Scientist: A tryptophan, the bulkiest of side chains, sits in a helix at this site on the target, a pyridoxamine 5'-phosphate oxidase N-terminal domain-containing protein from Paenibacillus.

The target is: MLKTEQLEERIVKVLEDNDVCSFGTVSGNQPRVRYMALLHEGMTVYLATNSKTDKVDELKENNNVFVLVGYDGRKSDEILQIAAKAEVCEDRSLREKLWNAKFEAWFKGPHDPEYVILKVTPTRVEFYEGSTEPQVWEK

The starting 64-residue minibinder is: QYPLTREAREEIIEILKEAEAYRDDDGRFQLSARQFSRLLHFFTGFRLSPETRAEIQEILRQLF

Structure prediction before any mutation:
């Protein structure tokens, strides 16, 4: 069992090694899931989304979210299951600070009016390697 | 950006071929998270022809 600091380093490494995650939200009583381009600073996850998608409205009603990282159906996968809270960040300076080349697939640039950042703050992370019991990080 | 290697080109072709083979009647592509991640890696990290770049971007935009 890893100490908290060592576990955080392992979690951050998995975030660094993955460009994509599955992102879960709740709309009323219905879970919804889609792939998202993944960015992070330390343990905090940042996701770019379009301001006009259902995700923004869903988060206003229920900010409980879930992030799955690293799963591709391979036995060797290092997998994160992340329970978190999400907030919509419309701050222009944050959008510019976090602008990343991977977002060019979807947005014209950091000033694209539809480019919005979601700040996803983990509350519990389950780290799986080799598919048995996870190592658990809790805020 | 890196020049496109033979290995990278071959992997892109394989992914694009599979994406097209599993394209549904509505024009939607069916890719694994790994395939999506690899396309994003190529899109950002390699110098691609305009045609290849546009083809990858069409797929990536479907999955956002």

Colleague: Every structure and binding effect here is computed, not measured. The starting design has no reliable placement on the target, so its residues have no known partners.

Scientist: Take the binder's R34Y+Q57E, in its second and third helices. What does that do to affinity?

Colleague: It is predicted to lower it. The variant is also unplaced, so no contact explains the drop.

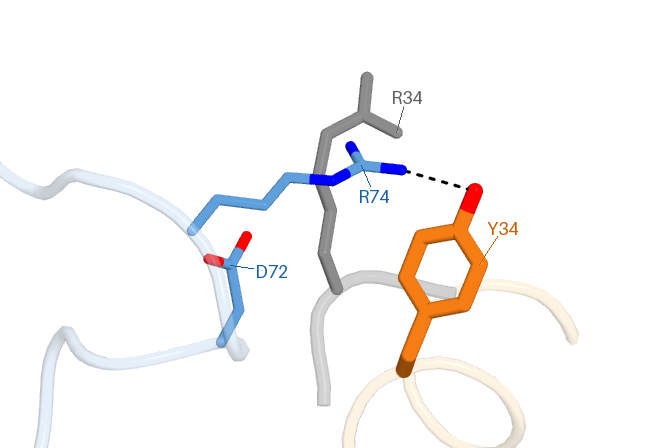
R34Y near target D72 and R74, with the old side chain gray, the new one orange and target residues blue, as in all close-ups. Here and below, any dashes link polar atoms that lie close in one sampled model; the text counts only contacts that most of the models share.

Scientist: Is H41F, in the second helix, likely to harm binding?

Colleague: Yes, it is predicted to. The ring becomes nonpolar, but the model stays too uncertain to give a reason.

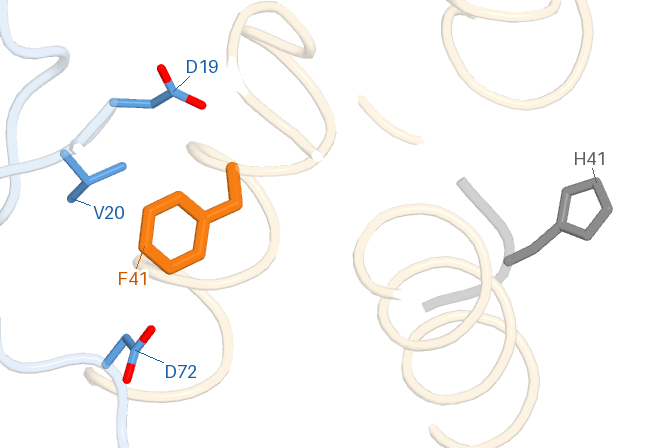
H41F near target D19, V20 and D72, with the old binder overlaid on the new pose.

Scientist: How does S32T+Q57E, pairing a loop substitution with that glutamate, affect the bound state?

Colleague: The modelled bound state is destabilised. Neither the added methyl nor the charge finds a dependable partner.

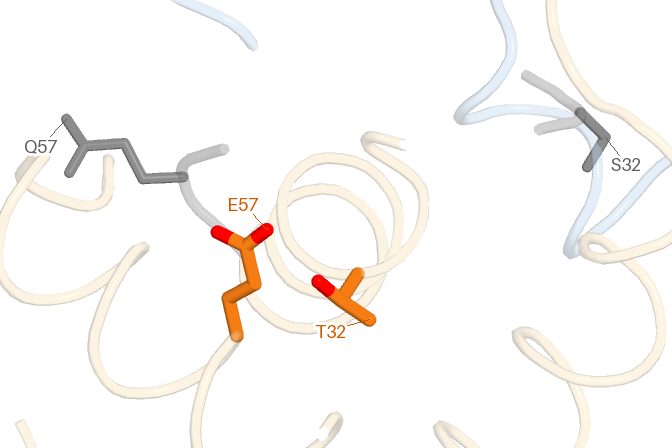
S32T+Q57E, with the old binder overlaid on the new pose and no target residue close enough to draw.

Scientist: E18D+R34Y shortens an acid in the first helix and brings back the tyrosine. What happens to affinity?

Colleague: Predicted affinity falls, and the binder's position remains unresolved.

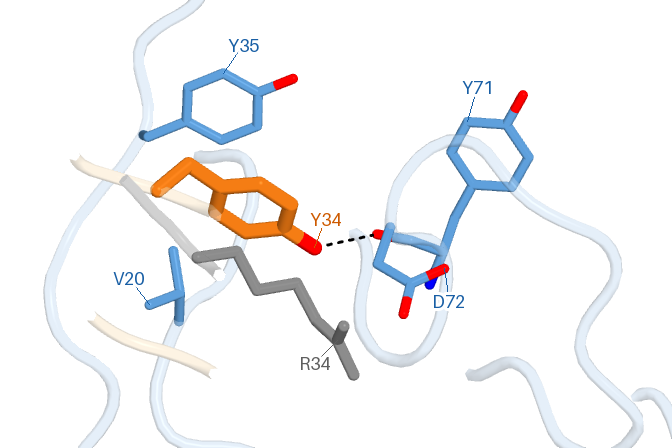
R34Y near target V20, Y35, Y71 and D72, with the old binder overlaid on the new pose.

Scientist: Is R34Y harmful by itself?

Colleague: Yes, in the prediction. Trading this positive charge for an aromatic ring is unfavorable even alone, though no trustworthy contacts show why.

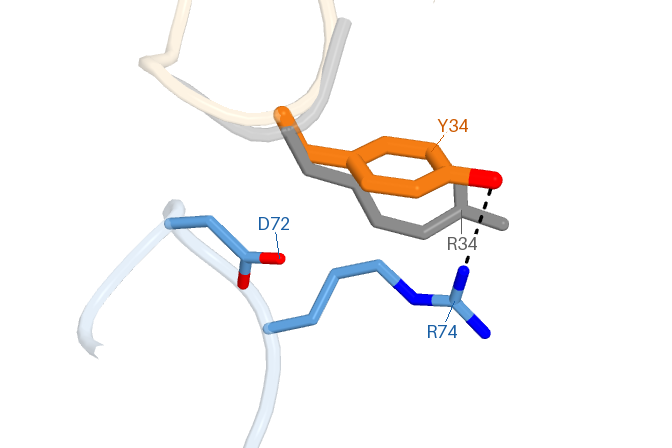
R34Y beside target D72 and R74.

Scientist: R23Q+R34Y also removes a loop arginine. How does the bound state respond?

Colleague: It is computed to be less stable, again without a settled arrangement to interpret.

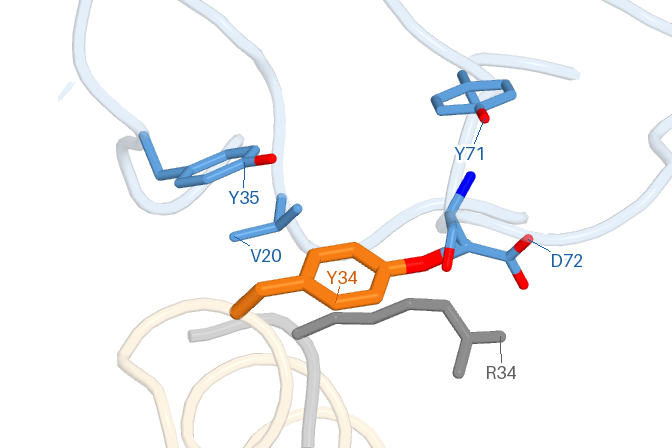
R34Y near target V20, Y35, Y71 and D72, with the old binder overlaid on the new pose.

Scientist: Tell me what Q57E alone does to affinity.

Colleague: It lowers predicted affinity. Turning the amide into an acid is not enough to locate the binder, and the starting design remains the parent.

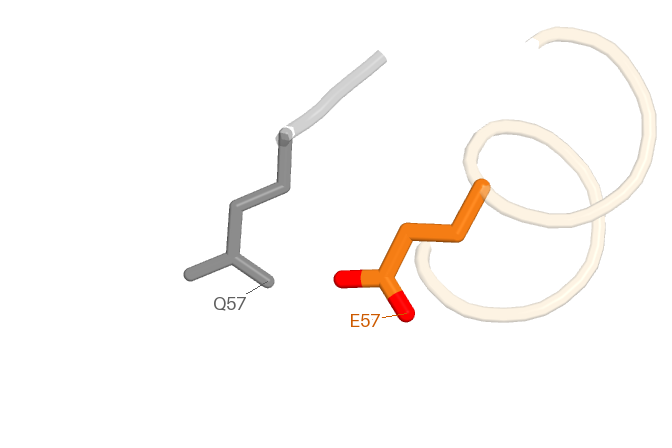
Q57E, with the old binder overlaid on the new pose and no target residue within drawing range.

Scientist: Is E55R+Q57E, which adds a charge reversal in the same helix, likely to be harmful?

Colleague: No, it is predicted to be strongly beneficial, and it becomes the parent. The binder now has a defined position. Its E57 rests against target A105 and W106, hydrogen bonding to W106 through its own backbone. R55 makes no lasting target contact, yet it is all that separates this variant from Q57E alone. It may act indirectly, through the helix's charge balance, but without a test of E55R alone I cannot say whether both are needed.

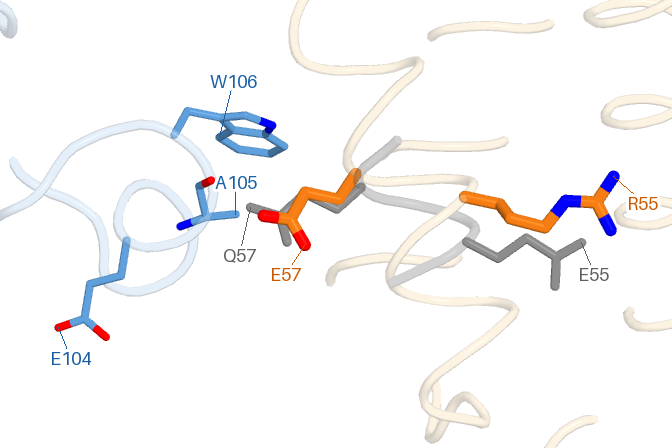
E55R+Q57E with target E104, A105 and W106.

Scientist: Binder S37, in the second helix, hydrogen bonds to target D19, and E57 has those contacts with A105 and W106. What does S37M+E57L do to the bound state?

Colleague: The model has it greatly destabilised, with no reliable placement left. Methionine lacks the hydroxyl that suits D19, and leucine makes position 57 greasy. Either could be responsible.

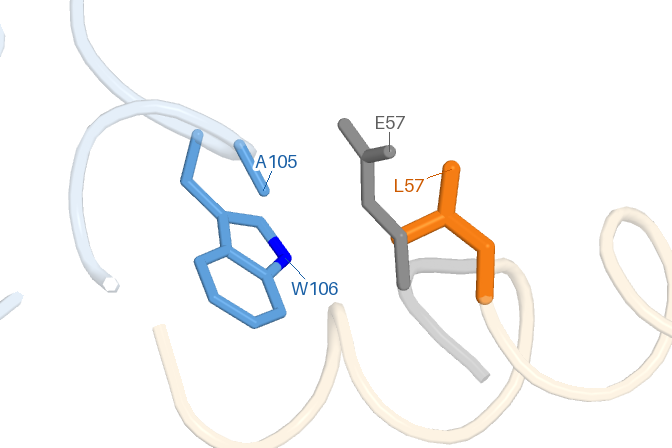
E57L beside target A105 and W106.

Scientist: Binder R34 lies near the like-charged target R74, while F43, in the second helix, leans on target A105 and W106. How does R34S+F43K change affinity?

Colleague: Predicted affinity drops sharply, and the pose becomes uncertain. Serine should relieve repulsion, but lysine puts a charge against a nonpolar patch near target K102. I suspect the lysine, though the pair cannot establish that.

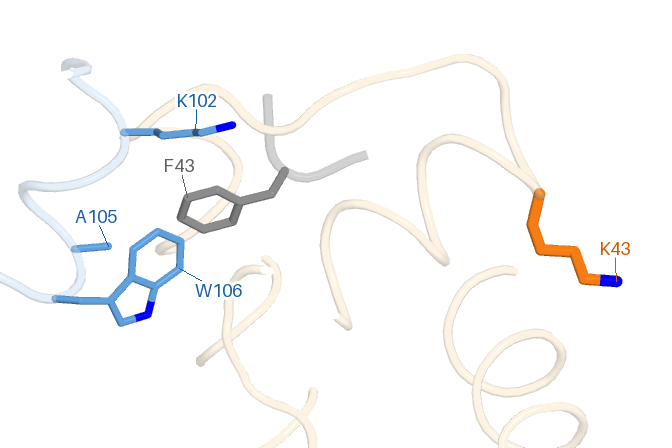
F43K near target K102, A105 and W106, overlaid on the parent's pose.

Scientist: Binder L60, in the third helix, touches target W106. The terminal F64 nestles among target A37, A48, F103, W106 and F107, its backbone bonding to T49 and N50. Is L60F+F64H harmful?

Colleague: Yes, severely so in the prediction, and the placement is lost. Histidine is probably too polar for that pocket, and a larger residue at 60 could crowd W106. Their effects are not separated.

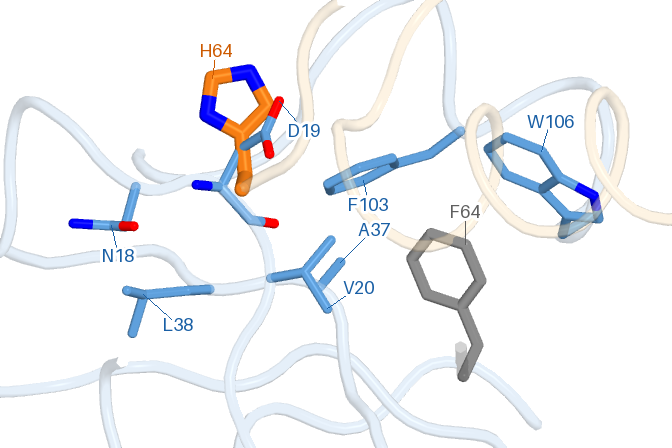
F64H near target V20, A37, F103 and W106, overlaid on the parent's pose.

Scientist: How would you characterise F43H alone, at the contact with target A105 and W106?

Colleague: The computed bound state is much less stable, with no dependable contacts. Histidine keeps a flat ring but is smaller and more polar. Together with the lysine variant, this suggests that position 43 needs a hydrophobic side chain.

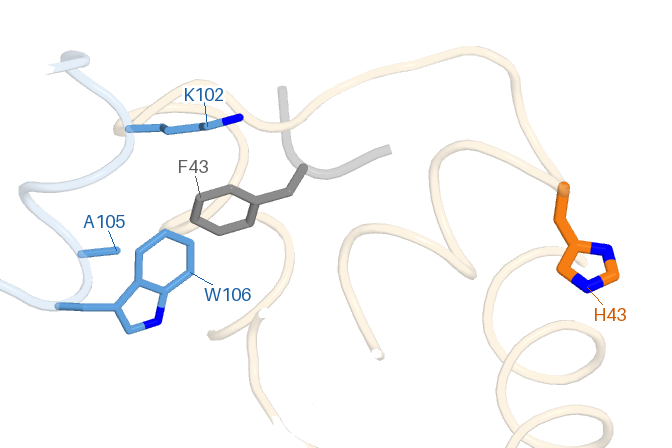
F43H near target K102, A105 and W106, overlaid on the parent's pose.

Scientist: R34Y+F64A replaces the arginine near target R74 and the ring in the pocket. What becomes of affinity?

Colleague: It is predicted to fall steeply. Binder Y34 meets target D72 and R74, with a backbone bond to D72, while A64 only bonds backbone to backbone with target Y35. The binder shifts: L40, F43 and T44 pick up target K102, E104 and A101 respectively, but F43 and E57 lose interactions with W106, and S37 loses D19. Emptying the pocket is a plausible cause, although R34Y was also unfavorable in the starting design.

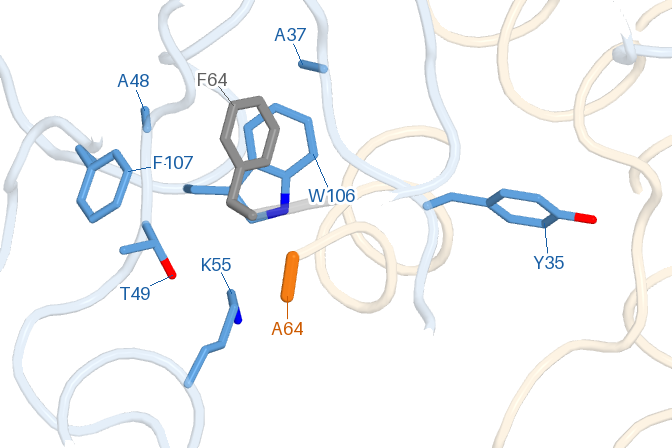
F64A with target Y35, A37, A48, W106 and F107.

Scientist: Binder T44, in the loop after the second helix, touches target K102. Is T44D likely to hurt?

Colleague: No, it is predicted to help, and this variant is the new parent. D44 keeps the contact and adds a salt bridge to K102, the likely source of the gain. Binder F43 also reaches K102, while E57 stops resting on W106 but keeps its backbone bond there.

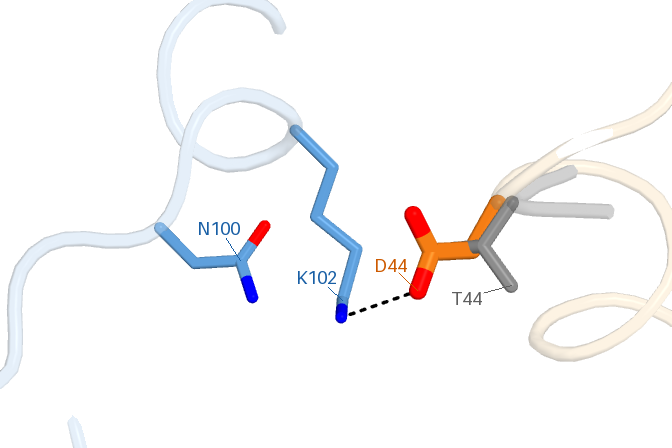
T44D with target N100 and K102.

Scientist: Binder R28, in a loop, just grazes the target's R34, and E57 still touches A105 and bonds to W106. What does R28L+E57Q do to the bound state?

Colleague: It is heavily destabilised in the model. L28 has no consistent partner. Q57 touches target A105 and hydrogen bonds to its backbone, but the W106 bond is gone. The binder also loses the D44 salt bridge, the L40 contact with D19 and the L63 contact with A37. That suggests a shift across the interface, which I cannot assign to either substitution.

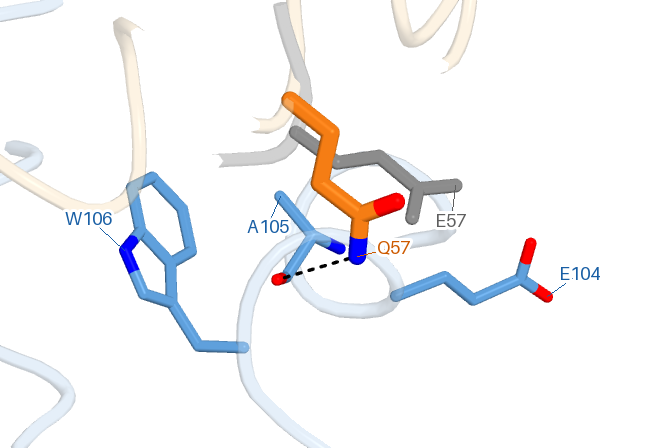
E57Q with target E104, A105 and W106.

Scientist: Binder D44 pairs with target K102, and F64 fills its pocket, its backbone now also bonding to target K55. What does D44E+F64G do to affinity?

Colleague: It greatly lowers the predicted affinity and leaves the placement in doubt. Glutamate keeps the charge with a longer reach, whereas glycine removes the whole side chain. The vacant pocket seems the likelier cause, but D44E is untested alone.

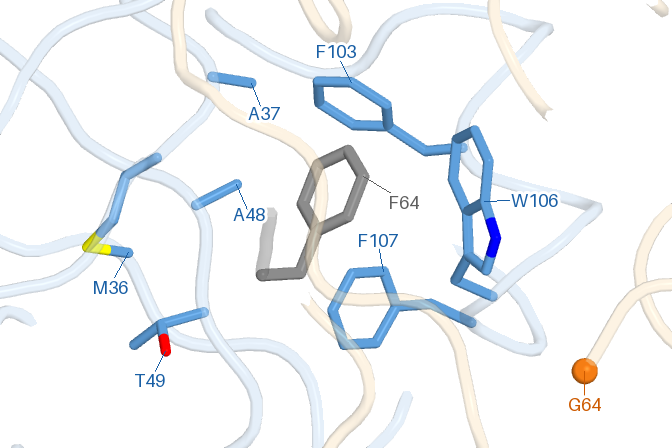
F64G near target A37, A48, F103, W106 and F107, overlaid on the parent's pose.

Scientist: Is F64V, a hydrophobic replacement in that same pocket, likely to be harmful?

Colleague: Yes, the predicted loss is large. V64 touches target T49, N50, W106 and F107 and keeps the bond to K55, but it misses A37, A48 and F103, and the bonds to T49 and N50 disappear. Binder R34, L40 and L60 gain target D72, W106 and A105 respectively, while L40 leaves D19, F43 leaves W106 and the D44 salt bridge breaks. Valine appears too short to fill the pocket and hold the binder in register.

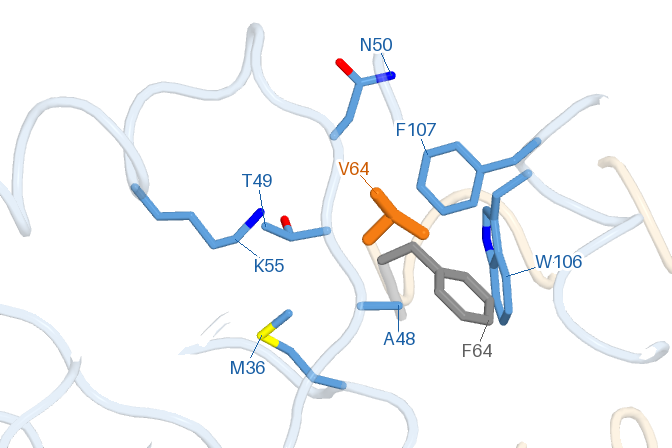
F64V with target A48, T49, N50, K55, W106 and F107.

Scientist: Which design comes out best overall?

Colleague: The one carrying T44D+E55R+Q57E, which has a confidently modelled interface and is predicted to bind far better than the start.

Its sequence is: QYPLTREAREEIIEILKEAEAYRDDDGRFQLSARQFSRLLHFFDGFRLSPETRARIEEILRQLF

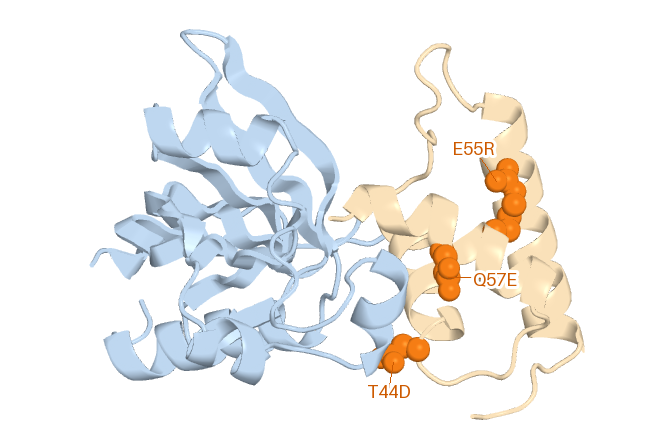
The final complex, with the target pale blue, the binder pale orange and side chains that differ from the start as orange spheres.

Scientist: So what does this target want from a binder?

Colleague: The predictions favor hydrophobic side chains around target W106, supplied by binder F43, L60 and F64, with R61 alongside. They favor a large nonpolar ring at 64, reaching target A37, A48, F103 and F107 while its backbone bonds to T49, N50 and K55. They also favor aspartate at 44 opposite target K102, and glutamate at 57 together with arginine at 55.

The rest of the modelled interface is less tested. Binder A33, F36 and L63 cover target Y35, L63 also meets V20, M36 and A37, and S37 and L40 engage D19. Binder R34 remains near the like-charged R74, but no variant replacing it does better. The predictions argue against polar residues at 43, small or polar ones at 64, and changes that gain scattered contacts while giving up the pocket or the salt bridge.